Scientist: The target is a Caulobacteraceae transcriptional regulator with an XRE-family HTH domain.

Its sequence, possibly a single domain, is: MGKTIYTGAQSVVAQCLIEARRKSGLTQVQVAALIDRPQSVISMIETGQRQVTVLEFVALMRAMGRDAAEAFATVADKIPENLEV

The starting minibinder is: SEKIKEYFEKRVEEIVEEKKEDIGEENAEEFRKELYKEAVEMMEELVKKYGLSEKEQIIYAVIIINALRQGKTKEERKRYYRLYVERMRRAQ

Colleague: All structures and binding outcomes here are predictions, with no experimental measurements behind them.

Scientist: Does changing the binder's arginine 87 to aspartate make it bind better?

Colleague: No, it is predicted to bind worse, so the starting design remains our reference. The change turns a positive charge on binder helix 4 negative. Neither version has a reliable placement on the target, so contacts cannot explain the loss.

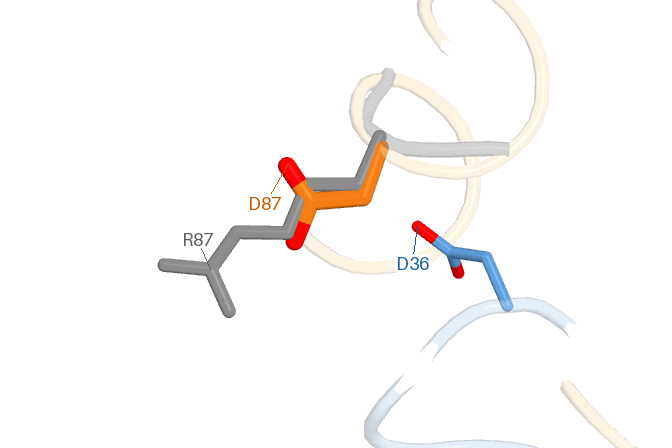
Arginine 87 to aspartate near target Asp36, with the old binder overlaid on the new pose, the old side chain gray, the new one orange and target residues blue. Dashes in these pictures mark polar contacts in a single prediction; some don't hold up in repeat predictions, and the text doesn't count them.

Scientist: True or false: changing asparagine 66 to alanine would outperform the reference.

Colleague: True, predicted binding is far better, and this becomes the reference. A defined pose emerges, with Ala66 on binder helix 3 resting against target Ala63. A small nonpolar side chain probably lets the helices approach more closely than the larger, polar asparagine does.

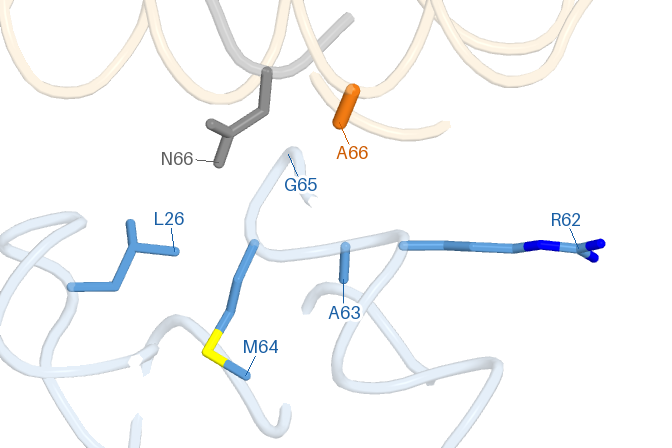
Asparagine 66 to alanine, with target Leu26, Arg62, Ala63, Met64 and Gly65.

Scientist: Might changing glutamine 70 to glutamate weaken binding?

Colleague: Yes, far poorer binding is expected. Binder Gln70, on helix 3, lies against target Arg62 and hydrogen-bonds to its backbone. With glutamate, the pose becomes uncertain. The shape is similar, but glutamate adds a charge and cannot donate a hydrogen bond, which may matter beside that backbone.

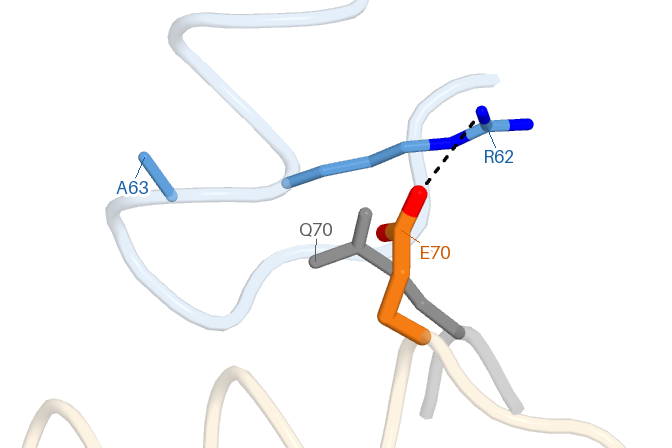
Glutamine 70 to glutamate, with target Arg62 and Ala63.

Scientist: Does changing arginine 69 to histidine improve binding?

Colleague: No, predicted binding falls. Arg69, on binder helix 3, hydrogen-bonds to the backbone of target Gly65 and lies along Arg66 and Asp67 in the same loop. Histidine keeps only the Asp67 contact, while binder Val62 trades target Met64 for Leu26. The ring may follow this loop less well.

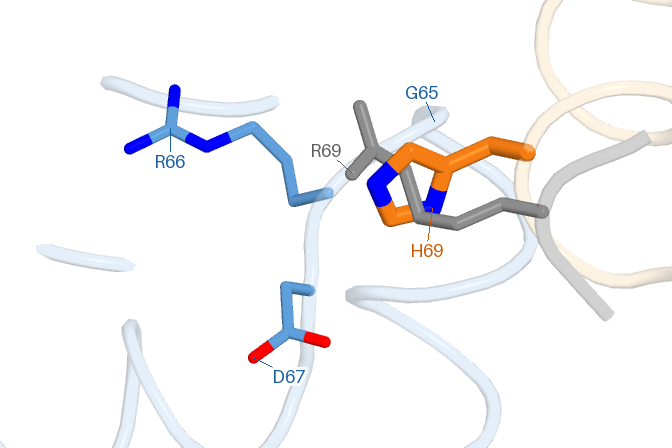
Arginine 69 to histidine, with target Gly65, Arg66 and Asp67.

Scientist: True or false: changing valine 62 to asparagine would beat the reference.

Colleague: False, the two roughly tie in the prediction, and valine stays. Binder Val62, on helix 3, touches target Ser24 and Met64, whereas asparagine touches only Ser24. The site seems to tolerate a small polar side chain.

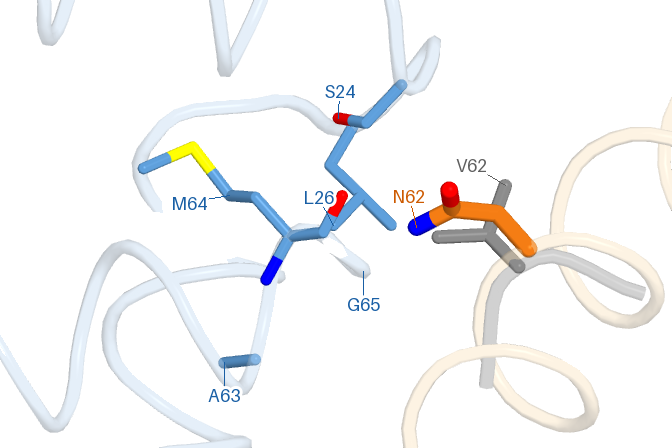
Valine 62 to asparagine, with target residues including Ser24, Leu26 and Met64.

Scientist: Might changing isoleucine 65 to tyrosine together with arginine 87 to valine weaken binding?

Colleague: Yes, much weaker binding is expected, with no dependable pose. In the reference, Ile65 on binder helix 3 grazes target Gly65, while binder Arg87 lies against target Ala33 and Leu34 and hydrogen-bonds to the Leu34 backbone. Valine's side chain cannot make that bond, and tyrosine adds bulk, but this step cannot separate their effects.

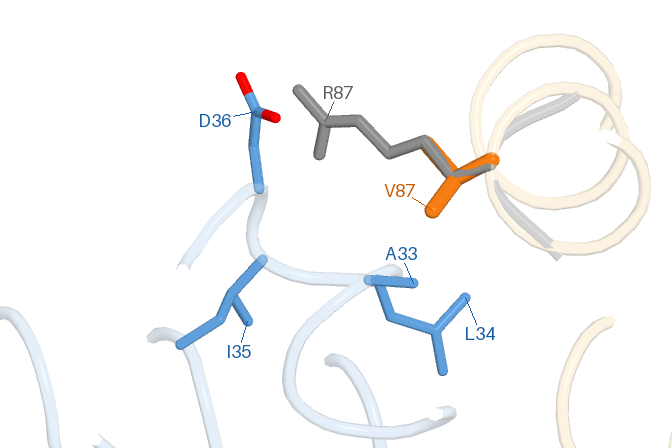
Arginine 87 to valine, with the variant overlaid on the earlier pose beside target Ala33, Leu34, Ile35 and Asp36.

Scientist: Does changing isoleucine 63 to leucine along with alanine 66 to valine help?

Colleague: No, predicted binding is far worse, and the placement becomes unclear. Beforehand, these helix 3 residues meet target Leu34 and Ala63, respectively. Branched valine may crowd the space that alanine fits, though leucine's different shape could also be responsible.

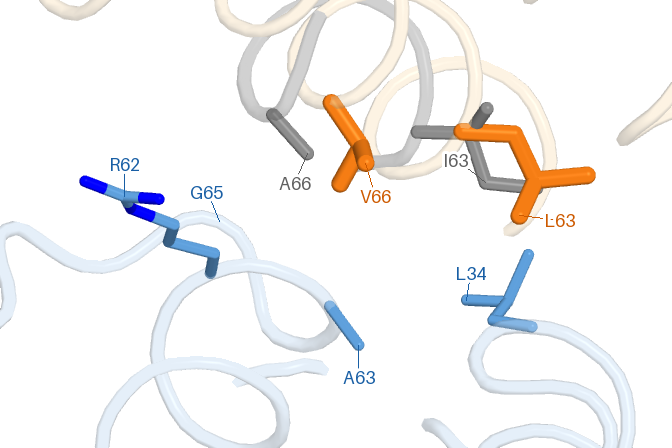
Isoleucine 63 to leucine and alanine 66 to valine, with target Leu34, Arg62, Ala63 and Gly65.

Scientist: True or false: changing glutamine 70 to arginine would outperform the reference.

Colleague: False, it is predicted to underperform badly. Glutamine's packing and backbone bond at target Arg62 give way to an unsettled pose. Since either charge does poorly here, repulsion alone is an unlikely explanation. The site may prefer a neutral amide of glutamine's length.

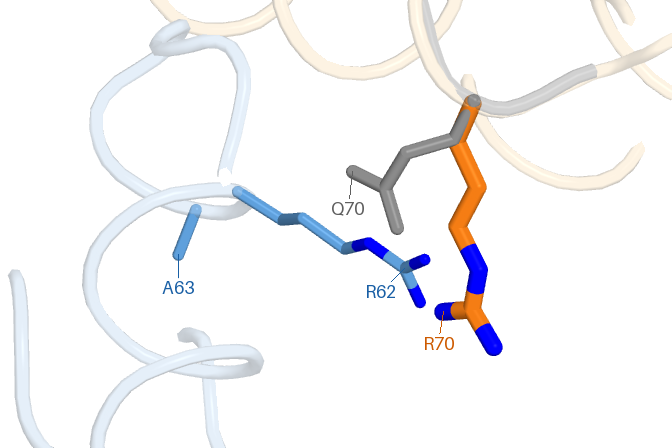
Glutamine 70 to arginine, with the variant overlaid on the earlier pose beside target Arg62 and Ala63.

Scientist: Might changing glutamate 6 to lysine make binding poorer?

Colleague: No, predicted binding is similar, and the reference stands. Neither residue at this position on binder helix 1 keeps a consistent contact with the target, which probably explains why reversing the charge matters little.

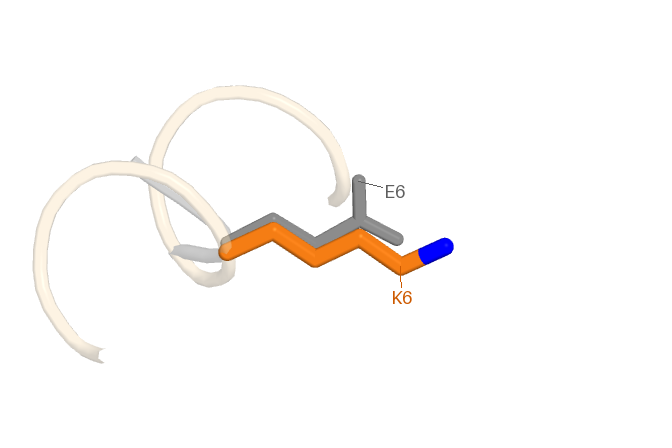
Glutamate 6 to lysine, with no target residue close enough to draw.

Scientist: Does changing arginine 69 to glutamine strengthen binding?

Colleague: No, it is modelled to bind worse. Glutamine still touches target Arg66 but loses the Asp67 contact and the bond to the Gly65 backbone. This shorter polar side chain may cover the loop less well, though which loss matters is unclear.

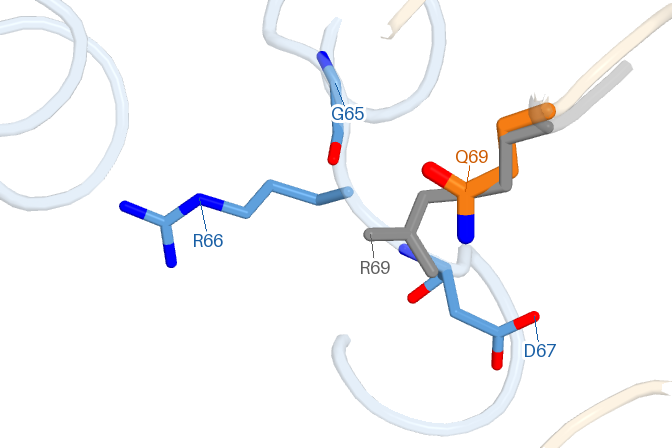
Arginine 69 to glutamine, with target Gly65, Arg66 and Asp67.

Scientist: True or false: changing glutamate 18 to isoleucine would beat the reference.

Colleague: False, a near tie is predicted, so glutamate stays. Glu18, on binder helix 1, touches target Asp67 and sits close to the negative charges of both that residue and target Glu70. Isoleucine keeps the contact and removes the like-charge pairing, so that repulsion apparently costs little.

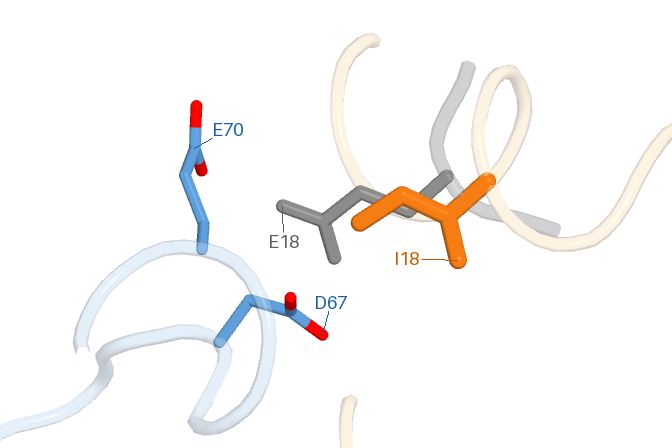
Glutamate 18 to isoleucine, with target Asp67 and Glu70.

Scientist: Might changing arginine 69 to tyrosine weaken binding?

Colleague: Yes, far poorer binding is expected. Where arginine follows the target loop from Gly65 to Asp67, tyrosine leaves the binder without a convincing placement. Together with histidine, this suggests that rigid rings fit poorly here.

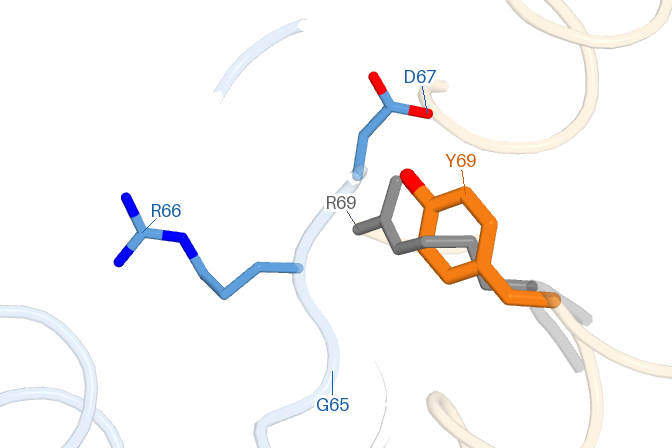
Arginine 69 to tyrosine, with target Gly65, Arg66 and Asp67.

Scientist: Does changing isoleucine 59 to proline together with valine 62 to threonine improve binding?

Colleague: Yes, predicted binding goes up, and both changes enter the reference. On binder helix 3, Ile59 only brushes target Gly25, Leu26 and Gln30, whereas proline settles against Leu26. Threonine, shaped much like valine, keeps the contacts with target Ser24 and Met64 and adds a hydrogen bond to the Ser24 backbone. On binder helix 4, Met88 gains contact with target Leu26, and Ala91 with target Gln30. Closer packing and the new bond may both help, but neither change can be credited alone.

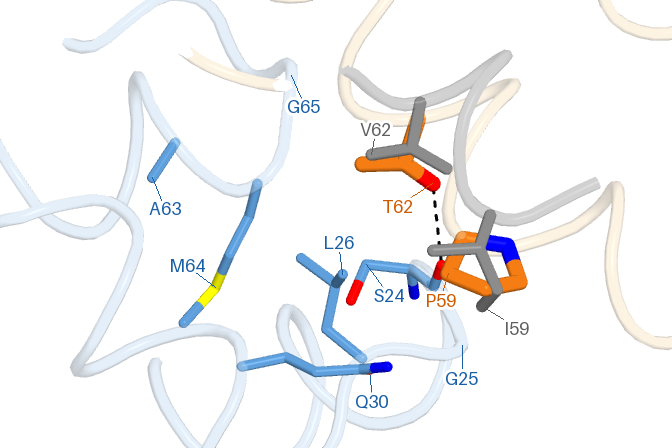
Isoleucine 59 to proline and valine 62 to threonine, with target residues including Ser24, Leu26, Gln30 and Met64.

Scientist: True or false: changing arginine 87 to aspartate would outperform this new reference.

Colleague: False, it is predicted to fall far short, with no trustworthy pose. Aspartate probably lacks the reach to cover target Ala33 and Leu34, and it cannot donate arginine's hydrogen bond to the Leu34 backbone. Nearby target Asp36 might also repel it.

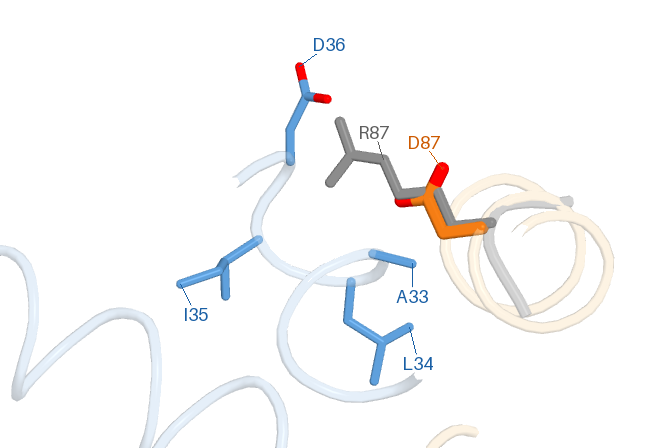
Arginine 87 to aspartate, with the variant overlaid on the earlier pose beside target Ala33, Leu34, Ile35 and Asp36.

Scientist: Might changing isoleucine 4 to valine make binding poorer?

Colleague: No, it is expected to bind better, and it becomes the reference. Neither side chain at this position on binder helix 1 steadily touches the target, so contacts do not explain the gain. Removing one carbon might subtly adjust the binder's own packing.

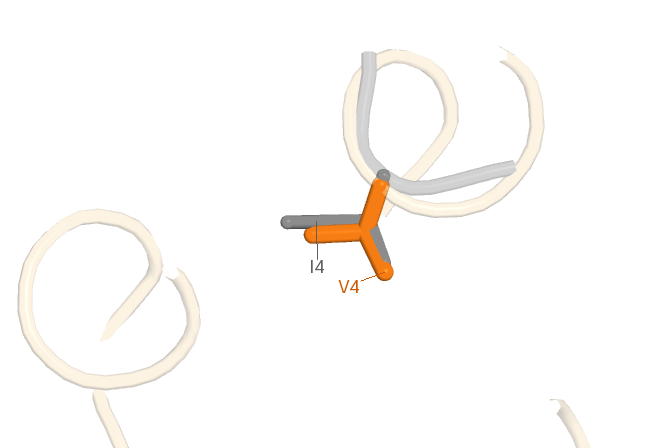
Isoleucine 4 to valine, with no target residue close enough to draw.

Scientist: Does changing isoleucine 65 to tyrosine on its own help?

Colleague: No, predicted binding drops sharply. Tyrosine presses against target Gly65, which isoleucine only skims. Binder Arg69 gains a salt bridge to target Asp67 but loses its bond to the Gly65 backbone. Binder Glu18 stops touching Asp67, and binder Arg11 is no longer near the like charge of target Arg66. The bulky ring seems to disturb the fit around this loop, despite the more favorable charge pairings.

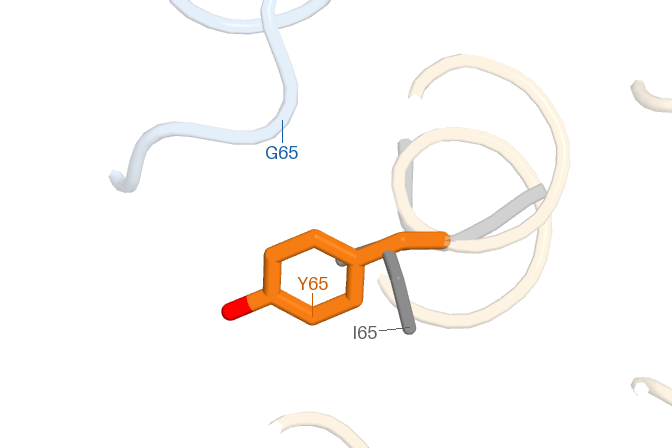
Isoleucine 65 to tyrosine, with target Gly65.

Scientist: True or false: changing arginine 69 to leucine would beat the reference.

Colleague: False, they are predicted to roughly tie, so arginine stays. Leucine keeps the packing against target Gly65 and Arg66 but loses the backbone bond and the Asp67 contact. The like-charge pairing of binder Arg11 with target Arg66 also disappears, which may compensate. In this reference, arginine's charge and bond seem dispensable if an aliphatic side chain covers the loop.

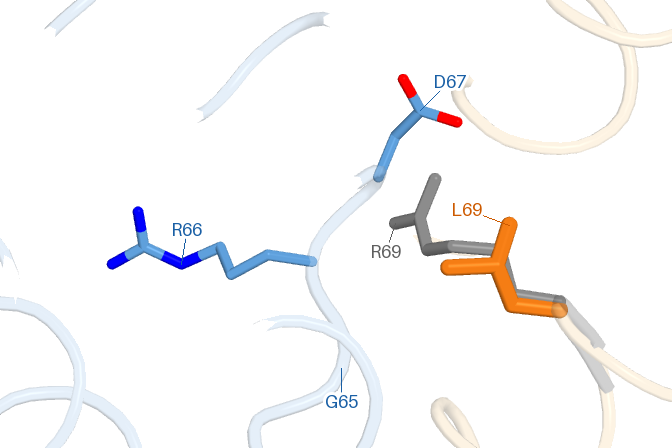
Arginine 69 to leucine, with target Gly65, Arg66 and Asp67.

Scientist: Might changing alanine 66 to leucine along with methionine 88 to tryptophan weaken binding?

Colleague: Yes, far weaker binding is expected, and no clear pose remains. In the reference, binder Ala66 meets target Ala63, and the binder's flexible Met88 nestles among target Leu26, Gln30 and Leu34. Both replacements are larger, so either could crowd the interface.

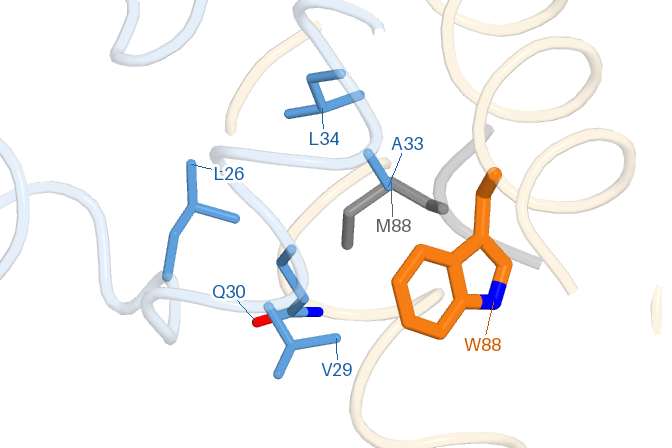
Methionine 88 to tryptophan, with target Leu26, Val29, Gln30, Ala33 and Leu34.

Scientist: Which design comes out best overall?

Colleague: The one carrying asparagine 66 to alanine, isoleucine 59 to proline, valine 62 to threonine and isoleucine 4 to valine. It is predicted to bind far better than the start, with a confidently modelled interface.

Its sequence is: SEKVKEYFEKRVEEIVEEKKEDIGEENAEEFRKELYKEAVEMMEELVKKYGLSEKEQIPYATIIIAALRQGKTKEERKRYYRLYVERMRRAQ

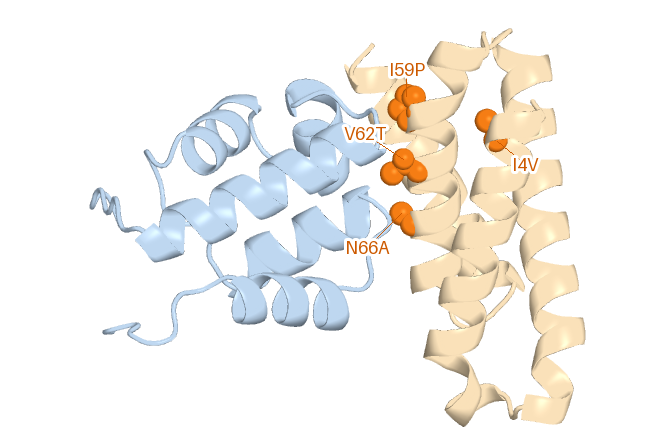
The whole final complex, with the target pale blue, the binder pale orange and side chains that differ from the start as orange spheres.

Scientist: What does this target want from a binder?

Colleague: The predictions favor close packing by binder helices 3 and 4, supported by hydrogen bonds to the target's backbone. On helix 3, they favor a small alanine at 66 against target Ala63, a neutral glutamine at 70 against target Arg62, and arginine or leucine at 69 along the target's Gly65 loop, whose backbone binder Arg11 also reaches. Binder Pro59 and Thr62 are favored as a pair, offering a compact ring to target Leu26 and a hydroxyl to the backbone of target Ser24.

Target Leu34 gathers the hydrophobic surfaces of binder Ile63, Tyr84 and Met88, while a long hydrogen-bond donor, arginine at 87, reaches its backbone.

In the binder, the predictions disfavor asparagine at 66, glutamate or arginine at 70, aspartate at 87, tyrosine at 65, and aromatic rings or glutamine at 69. Larger hydrophobic residues at 66 also look risky, though they appear only alongside other changes.